# Nanobody edits against a RelE/ParE family toxin

The site on this type II toxin-antitoxin RelE/ParE family toxin from Actinomycetota posed a mixed chemical problem: a binder had to cover nonpolar side chains on helices and a strand while accommodating the acidic and backbone groups among them. All structures and binding effects described here were computed rather than measured.

Target sequence: MNPTDVELHDEIEAWLSRLGQRDWDRVAVIIDRLATSGAAVRMPLSRSLGDGLFELRFTLRQTARRITYRFTKDGRIVLLTTFRKQRGNERHEVARAKRVAAQCAIEYP

Starting nanobody (VHH): AVQLQASGGGFVQPGGSLRLSCAASGFLVDLWTMGWFRQAPGKEREFVSSITGFGGSTNYADSVKGRFTISRDNSKNTVYLQMNSLRAEDTATYYCAKARTLLDLVNFGYWGQGTQVTVSS

Predicted complex (target, then binder):
Amino acid sequence: MNPTDVELHDEIEAWLSRLGQRDWDRVAVIIDRLATSGAAVRMPLSRSLGDGLFELRFTLRQTARRITYRFTKDGRIVLLTTFRKQRGNERHEVARAKRVAAQCAIEYP
Amino acid sequence: AVQLQASGGGFVQPGGSLRLSCAASGFLVDLWTMGWFRQAPGKEREFVSSITGFGGSTNYADSVKGRFTISRDNSKNTVYLQMNSLRAEDTATYYCAKARTLLDLVNFGYWGQGTQVTVSS
């Protein structure tokens, strides 16, 4: 019954700190759902991006939002990057998330 | 790395006051539910107080209501427990803890080193 430990990369921490109360509440529910489900979370909430990278998928203020994340070897969840889904931006954002994930994995295998 | 450093414990006579501090690094205290727990020798660790992330809602064990106040100073990334009207039964090692997830009010996944509070005449 214990949820998976969640850690926030700098980008996510900064982003959450800028949210107003209503947005924060919405995002926190989504993150806690991921933590409760762990590796069992599936579409439509989560999608694999390959190489151990995943993305949370949800709507915030009627805009599609993504948060990328990975699992550490000891089973913690690290949230890495976030972006609004826009026409044509996903490939760039996924590539960026993979770079951040690779750096994160060096520091926190 | 997440680190929590509890301090401010000591010896105090009944009726006295102490303020405990929990300095955090590796995360922002204002995003998480933070809690104080205590454990006396031979007893299980028990909940004392918590403060939620963002909205700052507080909660207290019945045994400390009206005497203890939890607060935080986000500029110092520190959580406090002001303990007034201390009693012998408040004697314990006090621990601060961080919740496992952003909305969790029950499951605390990281614990600081404790600080000893001793209330005796």

Numbering is sequential along each chain and follows no antibody scheme. Initially, the binder's CDR1 loop lay against target V6, L8, E13 and L16, CDR2 approached target W24, and CDR3 bridged the target's N-terminal segment and the helix bearing D32. Each variant was made from the best design at that point, called the parent sequence.

## CDR2 and the strand-facing residues

With G53→A, the predicted interface was better than that of the parent sequence. This CDR2 glycine had made no lasting contact, whereas alanine reached target W24, probably adding nonpolar burial with little bulk. The edit was carried forward.

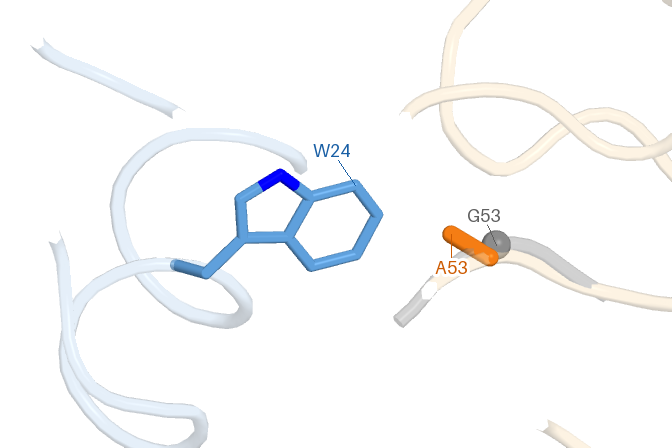
G53→A beside target W24, with the old side chain in gray, the new one in orange and target residues in blue. These views use one predicted model apiece and draw its polar contacts as dashes; a bond that most other predictions lack is treated as absent in the text.

Computationally, the variant carrying L31→A/R100→S bound far less favorably than the parent sequence. In CDR1, L31 had touched target L16, while R100 in CDR3 had formed a salt bridge with target D5 and a backbone hydrogen bond with V6. The variant could not be placed reliably, and neither edit could be blamed alone.

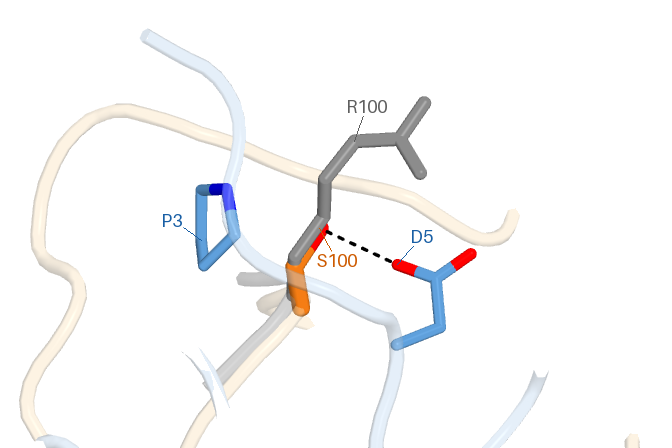
R100→S with target P3 and D5.

With W32→R, the binder's modelled hold was essentially unchanged. The CDR1 tryptophan had rested against target V6 and L8; arginine instead hydrogen-bonded to the V6 backbone, apparently an even trade. W32 was retained.

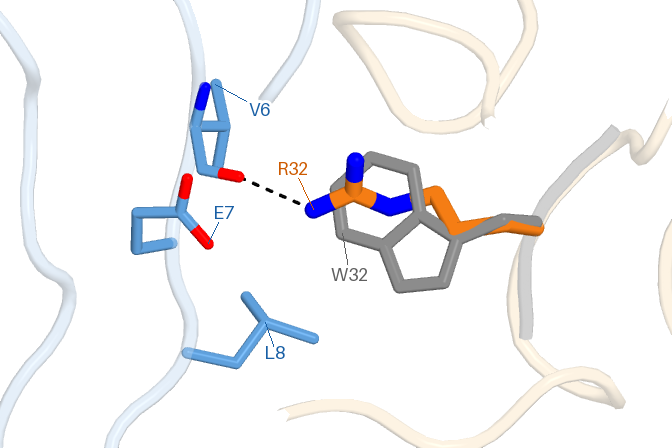
W32→R beside target V6, E7 and L8.

Making F54→R was predicted to improve binding. Arginine preserved this CDR2 position's contact with target W24 and added hydrogen bonds to the backbone of L16 and L19. Backbone carbonyls at a helix end often lack partners, which may explain the benefit of a long, positively charged donor. The edit was kept.

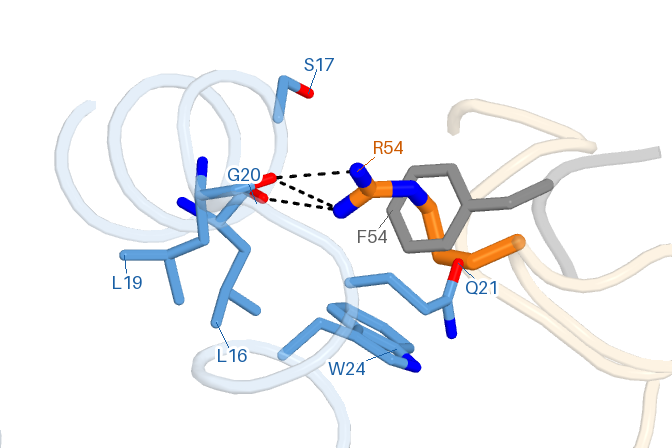
F54→R among target L16, L19, Q21 and W24.

A53→I/R54→L produced much weaker predicted binding. Both new side chains touched target W24, and leucine also met Q21, but the backbone hydrogen bonds disappeared. Their loss probably contributed, although the extra bulk at binder position 53 was not tested separately.

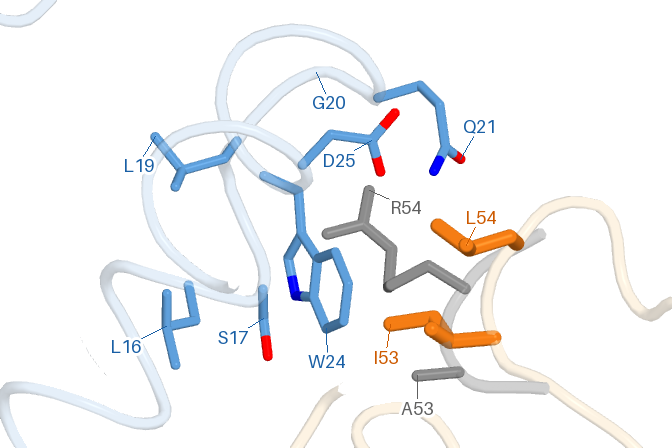
A53→I/R54→L near target L16, L19, Q21 and W24.

## CDR3 and CDR1 across the helices and strand

The computed interface for D104→K was worse than that of the parent sequence. The CDR3 aspartate had only grazed target P3 and D32, and lysine merely brushed D32. Elsewhere, binder L28, R100 and T101 lost hydrogen bonds to target E13, V6 and D32, respectively, although T101 gained packing against D32. The cost therefore seemed indirect.

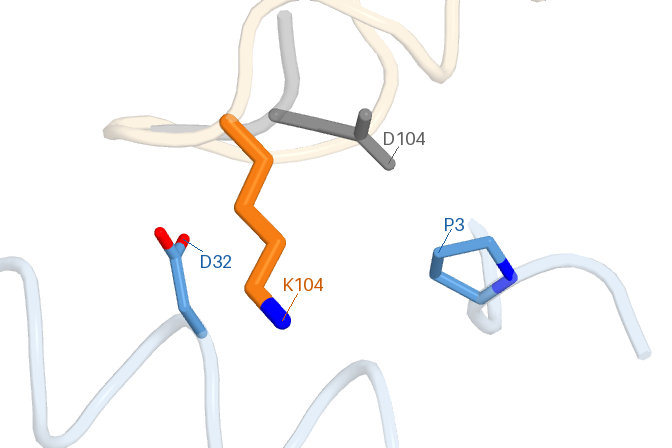
D104→K with target P3 and D32.

In the calculations, the L31→W variant compared very unfavorably with the parent sequence. Leucine had nestled among target E13, L16 and W24, and no dependable binding arrangement emerged with tryptophan. The indole was plausibly too large for that space.

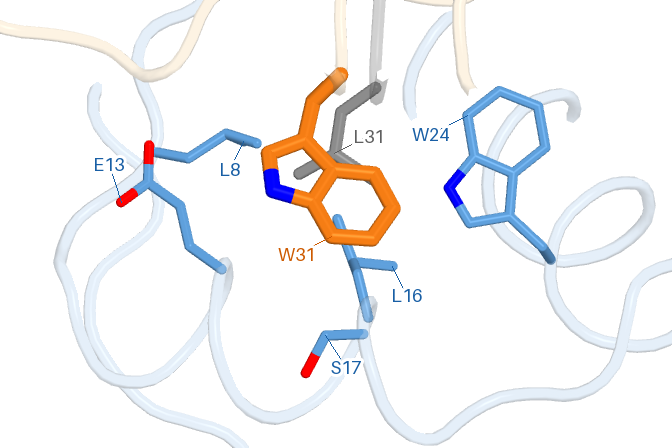
L31→W among target L8, E13, L16 and W24.

With W32→H/G55→S, the predicted hold on the target tightened. Histidine kept the contact with target L8 but gave up V6, while serine in CDR2 found no stable partner where glycine had skimmed target Q21. Binder T101 gained packing against target D32. These shifts did not clearly explain the gain or assign it to either edit. Both entered the parent sequence.

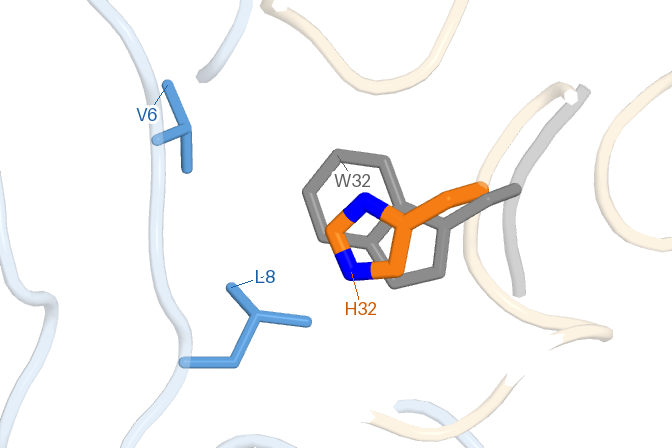
W32→H beside target V6 and L8.

Introducing H32→I/L103→N was predicted to compromise binding severely. Binder position 32 lost target L8, and position 103 in CDR3 lost target A28 and V29 while keeping its backbone hydrogen bond to D32. Binder Y110 also lost its contacts with target D5 and E7. Reduced nonpolar contact in both loops was a plausible cause.

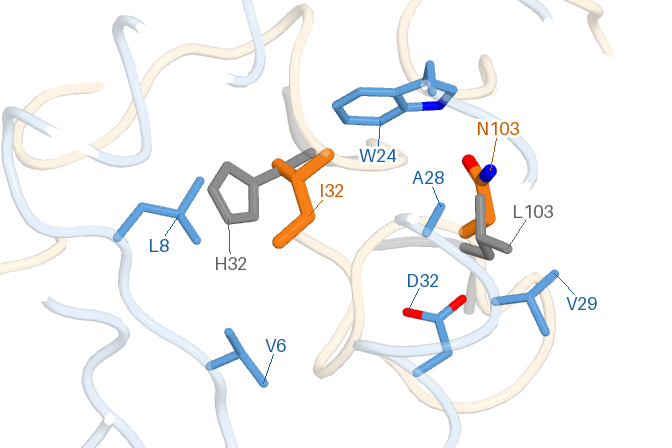
H32→I/L103→N with target L8, A28, V29 and D32.

L31→Y resulted in far weaker modelled binding. Leucine had contacted target L8, E13, L16 and W24; tyrosine kept E13 and L16 and reached S17, but left L8 and W24. The ring apparently could not occupy the same nonpolar recess, and a new contact between binder L103 and target W24 did not compensate.

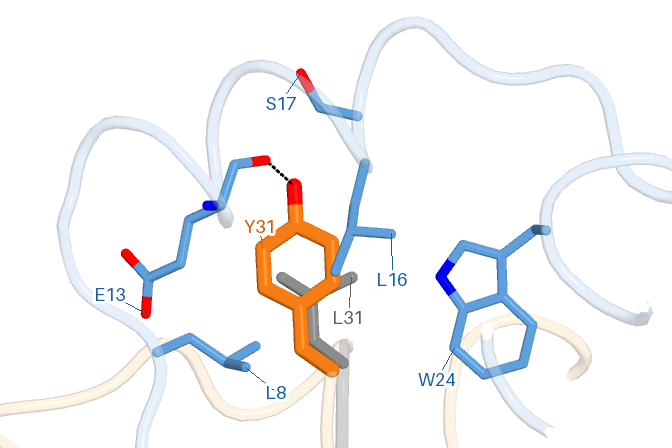
L31→Y among target L8, E13, L16, S17 and W24.

For T101→N, the predicted interface was much worse than that of the parent sequence. This CDR3 threonine had fitted against target P3, D32 and A35 and hydrogen-bonded to D32. Asparagine bonded instead to the target backbone at T4 and V6. Binder R100 lost its contact with target P3 and its backbone bond to V6, and binder H32 lost target L8, suggesting that the new bonds displaced a better arrangement.

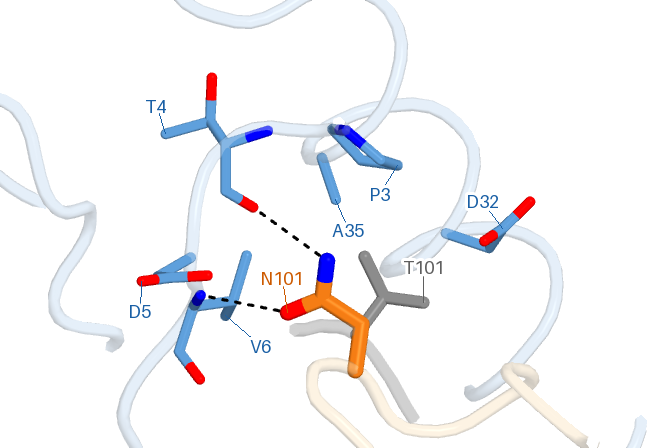
T101→N with target P3, T4, V6, D32 and A35.

## The surface around target W24

Computationally, the R54→T variant bound less well than the parent sequence. Threonine still touched target W24 and hydrogen-bonded to Q21, but was presumably too short to reach the L16 and L19 backbone. Target W24 also lost contact with binder L31 and gained it with binder L103.

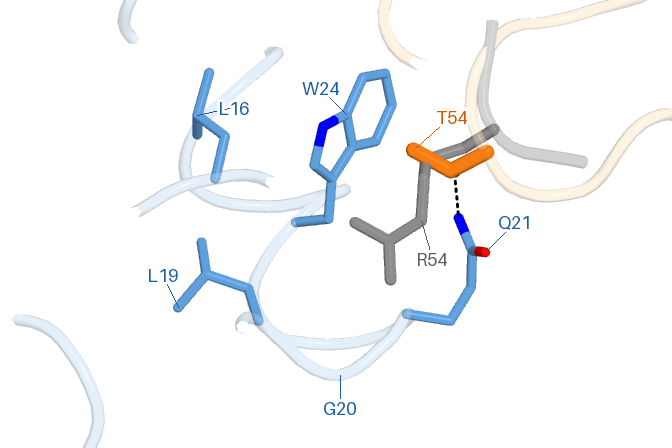
R54→T near target L16, L19, Q21 and W24.

With L102→R, the modelled hold loosened sharply. This CDR3 leucine had lain against target W24, A28 and I31, with its backbone bonded to D32. The variant had no trustworthy placement, possibly because a charged group was poorly accommodated on that nonpolar patch.

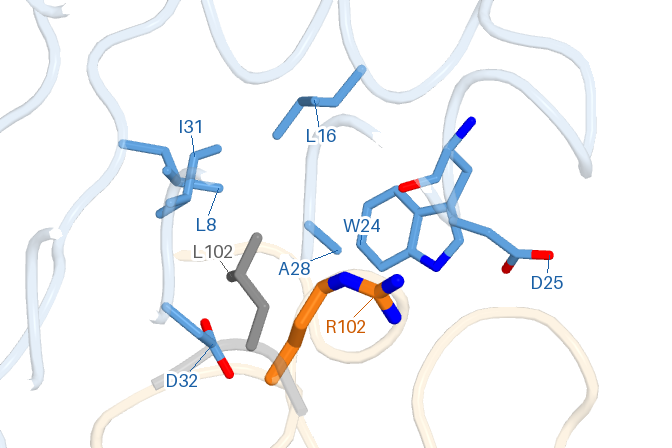
L102→R laid onto the parent sequence's pose, with target W24, A28, I31 and D32.

R54→I was expected to impair binding greatly. Isoleucine retained target W24, but its side chain could donate no hydrogen bonds. Binder L103 again replaced L31 against target W24, and binder R100 lost target P3. Together with the milder setback for threonine, this suggested that position 54 benefited from polar bonding as well as packing.

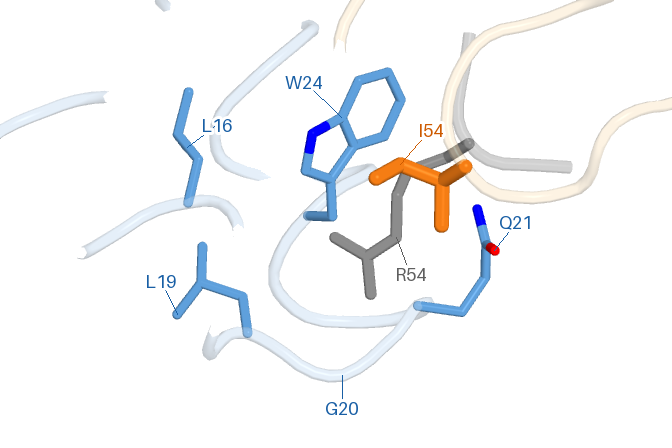
R54→I near target L16, L19 and W24.

L31→I gave weaker computed binding. Isoleucine kept target E13 but lost L8, L16 and W24, and binder R100 lost target P3. Because the two side chains are isomers, the likely problem was shape, with isoleucine branching closer to the backbone.

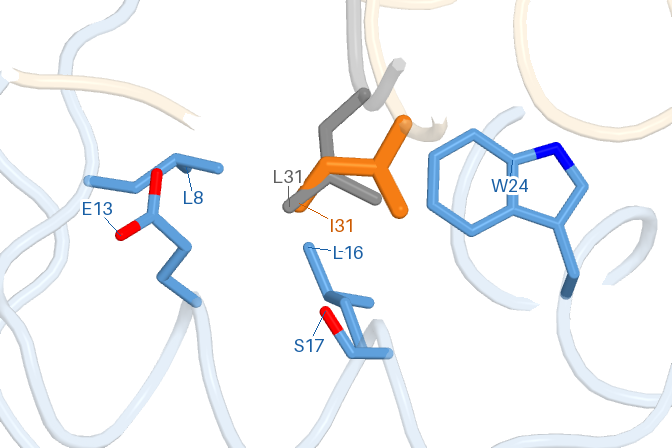
L31→I among target L8, E13, L16 and W24.

## The flanks of CDR1 and CDR3

The modelled interface for L28→Y/Y110→A was poorer than that of the parent sequence. In CDR1, tyrosine still touched target E13 but lacked the backbone hydrogen bond made by leucine. In CDR3, alanine gave up the packing against target D5 and the hydrogen bond to E7. Binder L102 also lost target W24. Either edit could have been responsible.

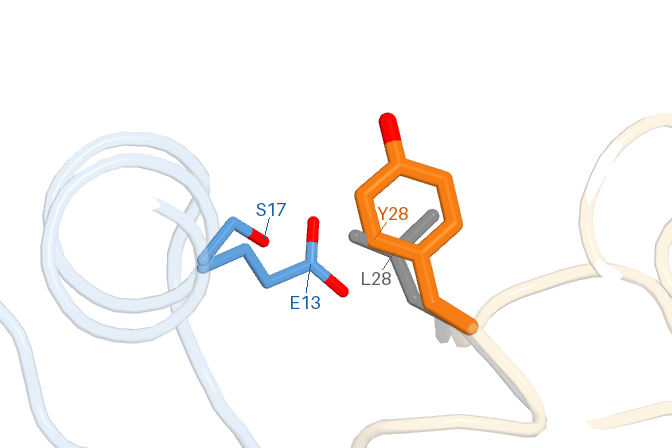
L28→Y beside target E13 and S17.

In the calculations, the G26→R variant bound comparably to the parent sequence. The CDR1 glycine had scarcely reached target E13, whereas arginine formed a salt bridge with target E107 and a hydrogen bond with Y108. The cost of desolvating and ordering arginine may have offset these additions, and the edit was not kept.

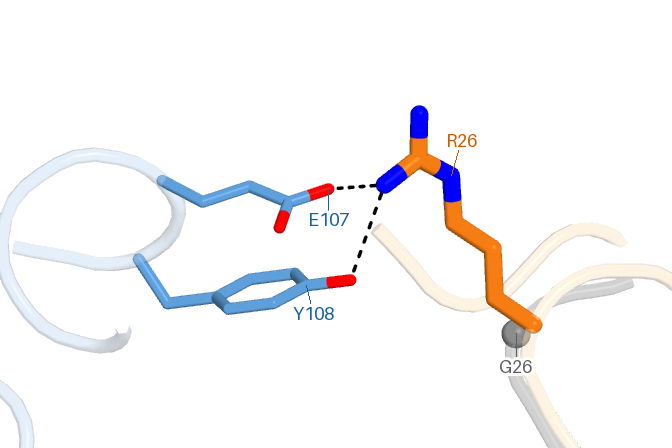
G26→R with target E107 and Y108.

With L103→H, the binder's predicted hold loosened. Histidine touched target A28 and hydrogen-bonded to D32, but lost leucine's packing against V29 and D32. Although binder L102 gained target L8, the more polar ring seemed a poorer match for this helix face.

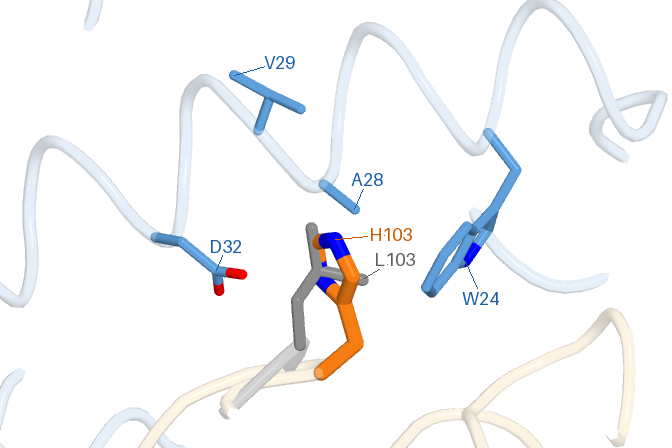
L103→H against target W24, A28, V29 and D32.

Making L28→E was predicted to compromise binding. The backbone hydrogen bond to target E13 survived, but leucine's packing gave way to a carboxylate close to that acidic residue, probably causing repulsion. Binder L31 also lost target L16.

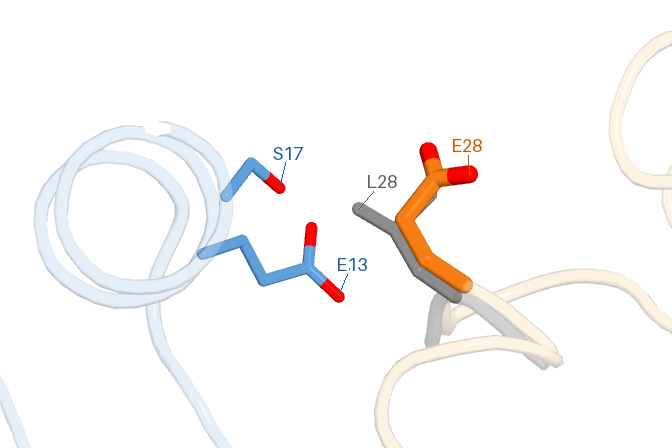
L28→E beside target E13 and S17.

## The whole interface

The best design carried W32→H/G53→A/F54→R/G55→S. Its predicted binding was far better than that of the starting nanobody, with moderate confidence in the modelled interface.

Final sequence: AVQLQASGGGFVQPGGSLRLSCAASGFLVDLHTMGWFRQAPGKEREFVSSITARSGSTNYADSVKGRFTISRDNSKNTVYLQMNSLRAEDTATYYCAKARTLLDLVNFGYWGQGTQVTVSS

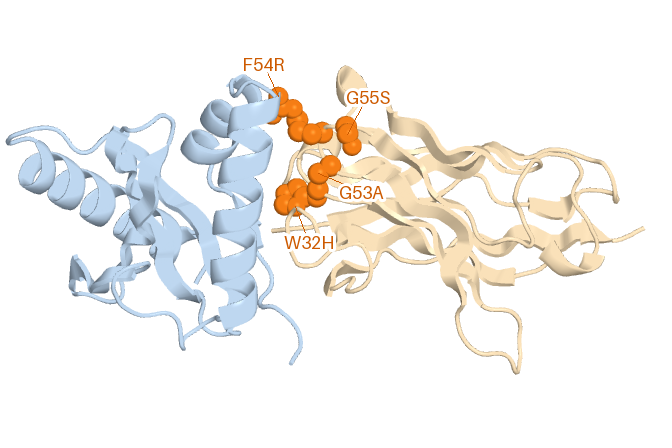
The final complex, with the target in pale blue, the binder in pale orange and side chains that differ from the start as orange spheres.

The predictions favored a nonpolar center of leucines at binder positions 31, 102 and 103, covering target L8, L16, W24, A28, V29 and I31. In CDR2, they favored alanine at 53 against target W24 and arginine at 54 to reach the helix-end backbone. In CDR3, they favored threonine at 101 beside target D32, while binder R100 and Y110, neither edited alone, supplied a cation for target D5 and a hydrogen-bonding aromatic for E7. Binder position 32 accommodated tryptophan, arginine or, alongside S55, histidine.

The predictions argued against aromatic or β-branched replacements at binder position 31, purely nonpolar side chains at 54, asparagine at 101, charge or polarity at 102 and 103, and an acid at 28. Added positive charge was no general remedy near the target's acids: lysine at 104 was disfavored, and arginine at 26 brought no clear gain despite its salt bridge.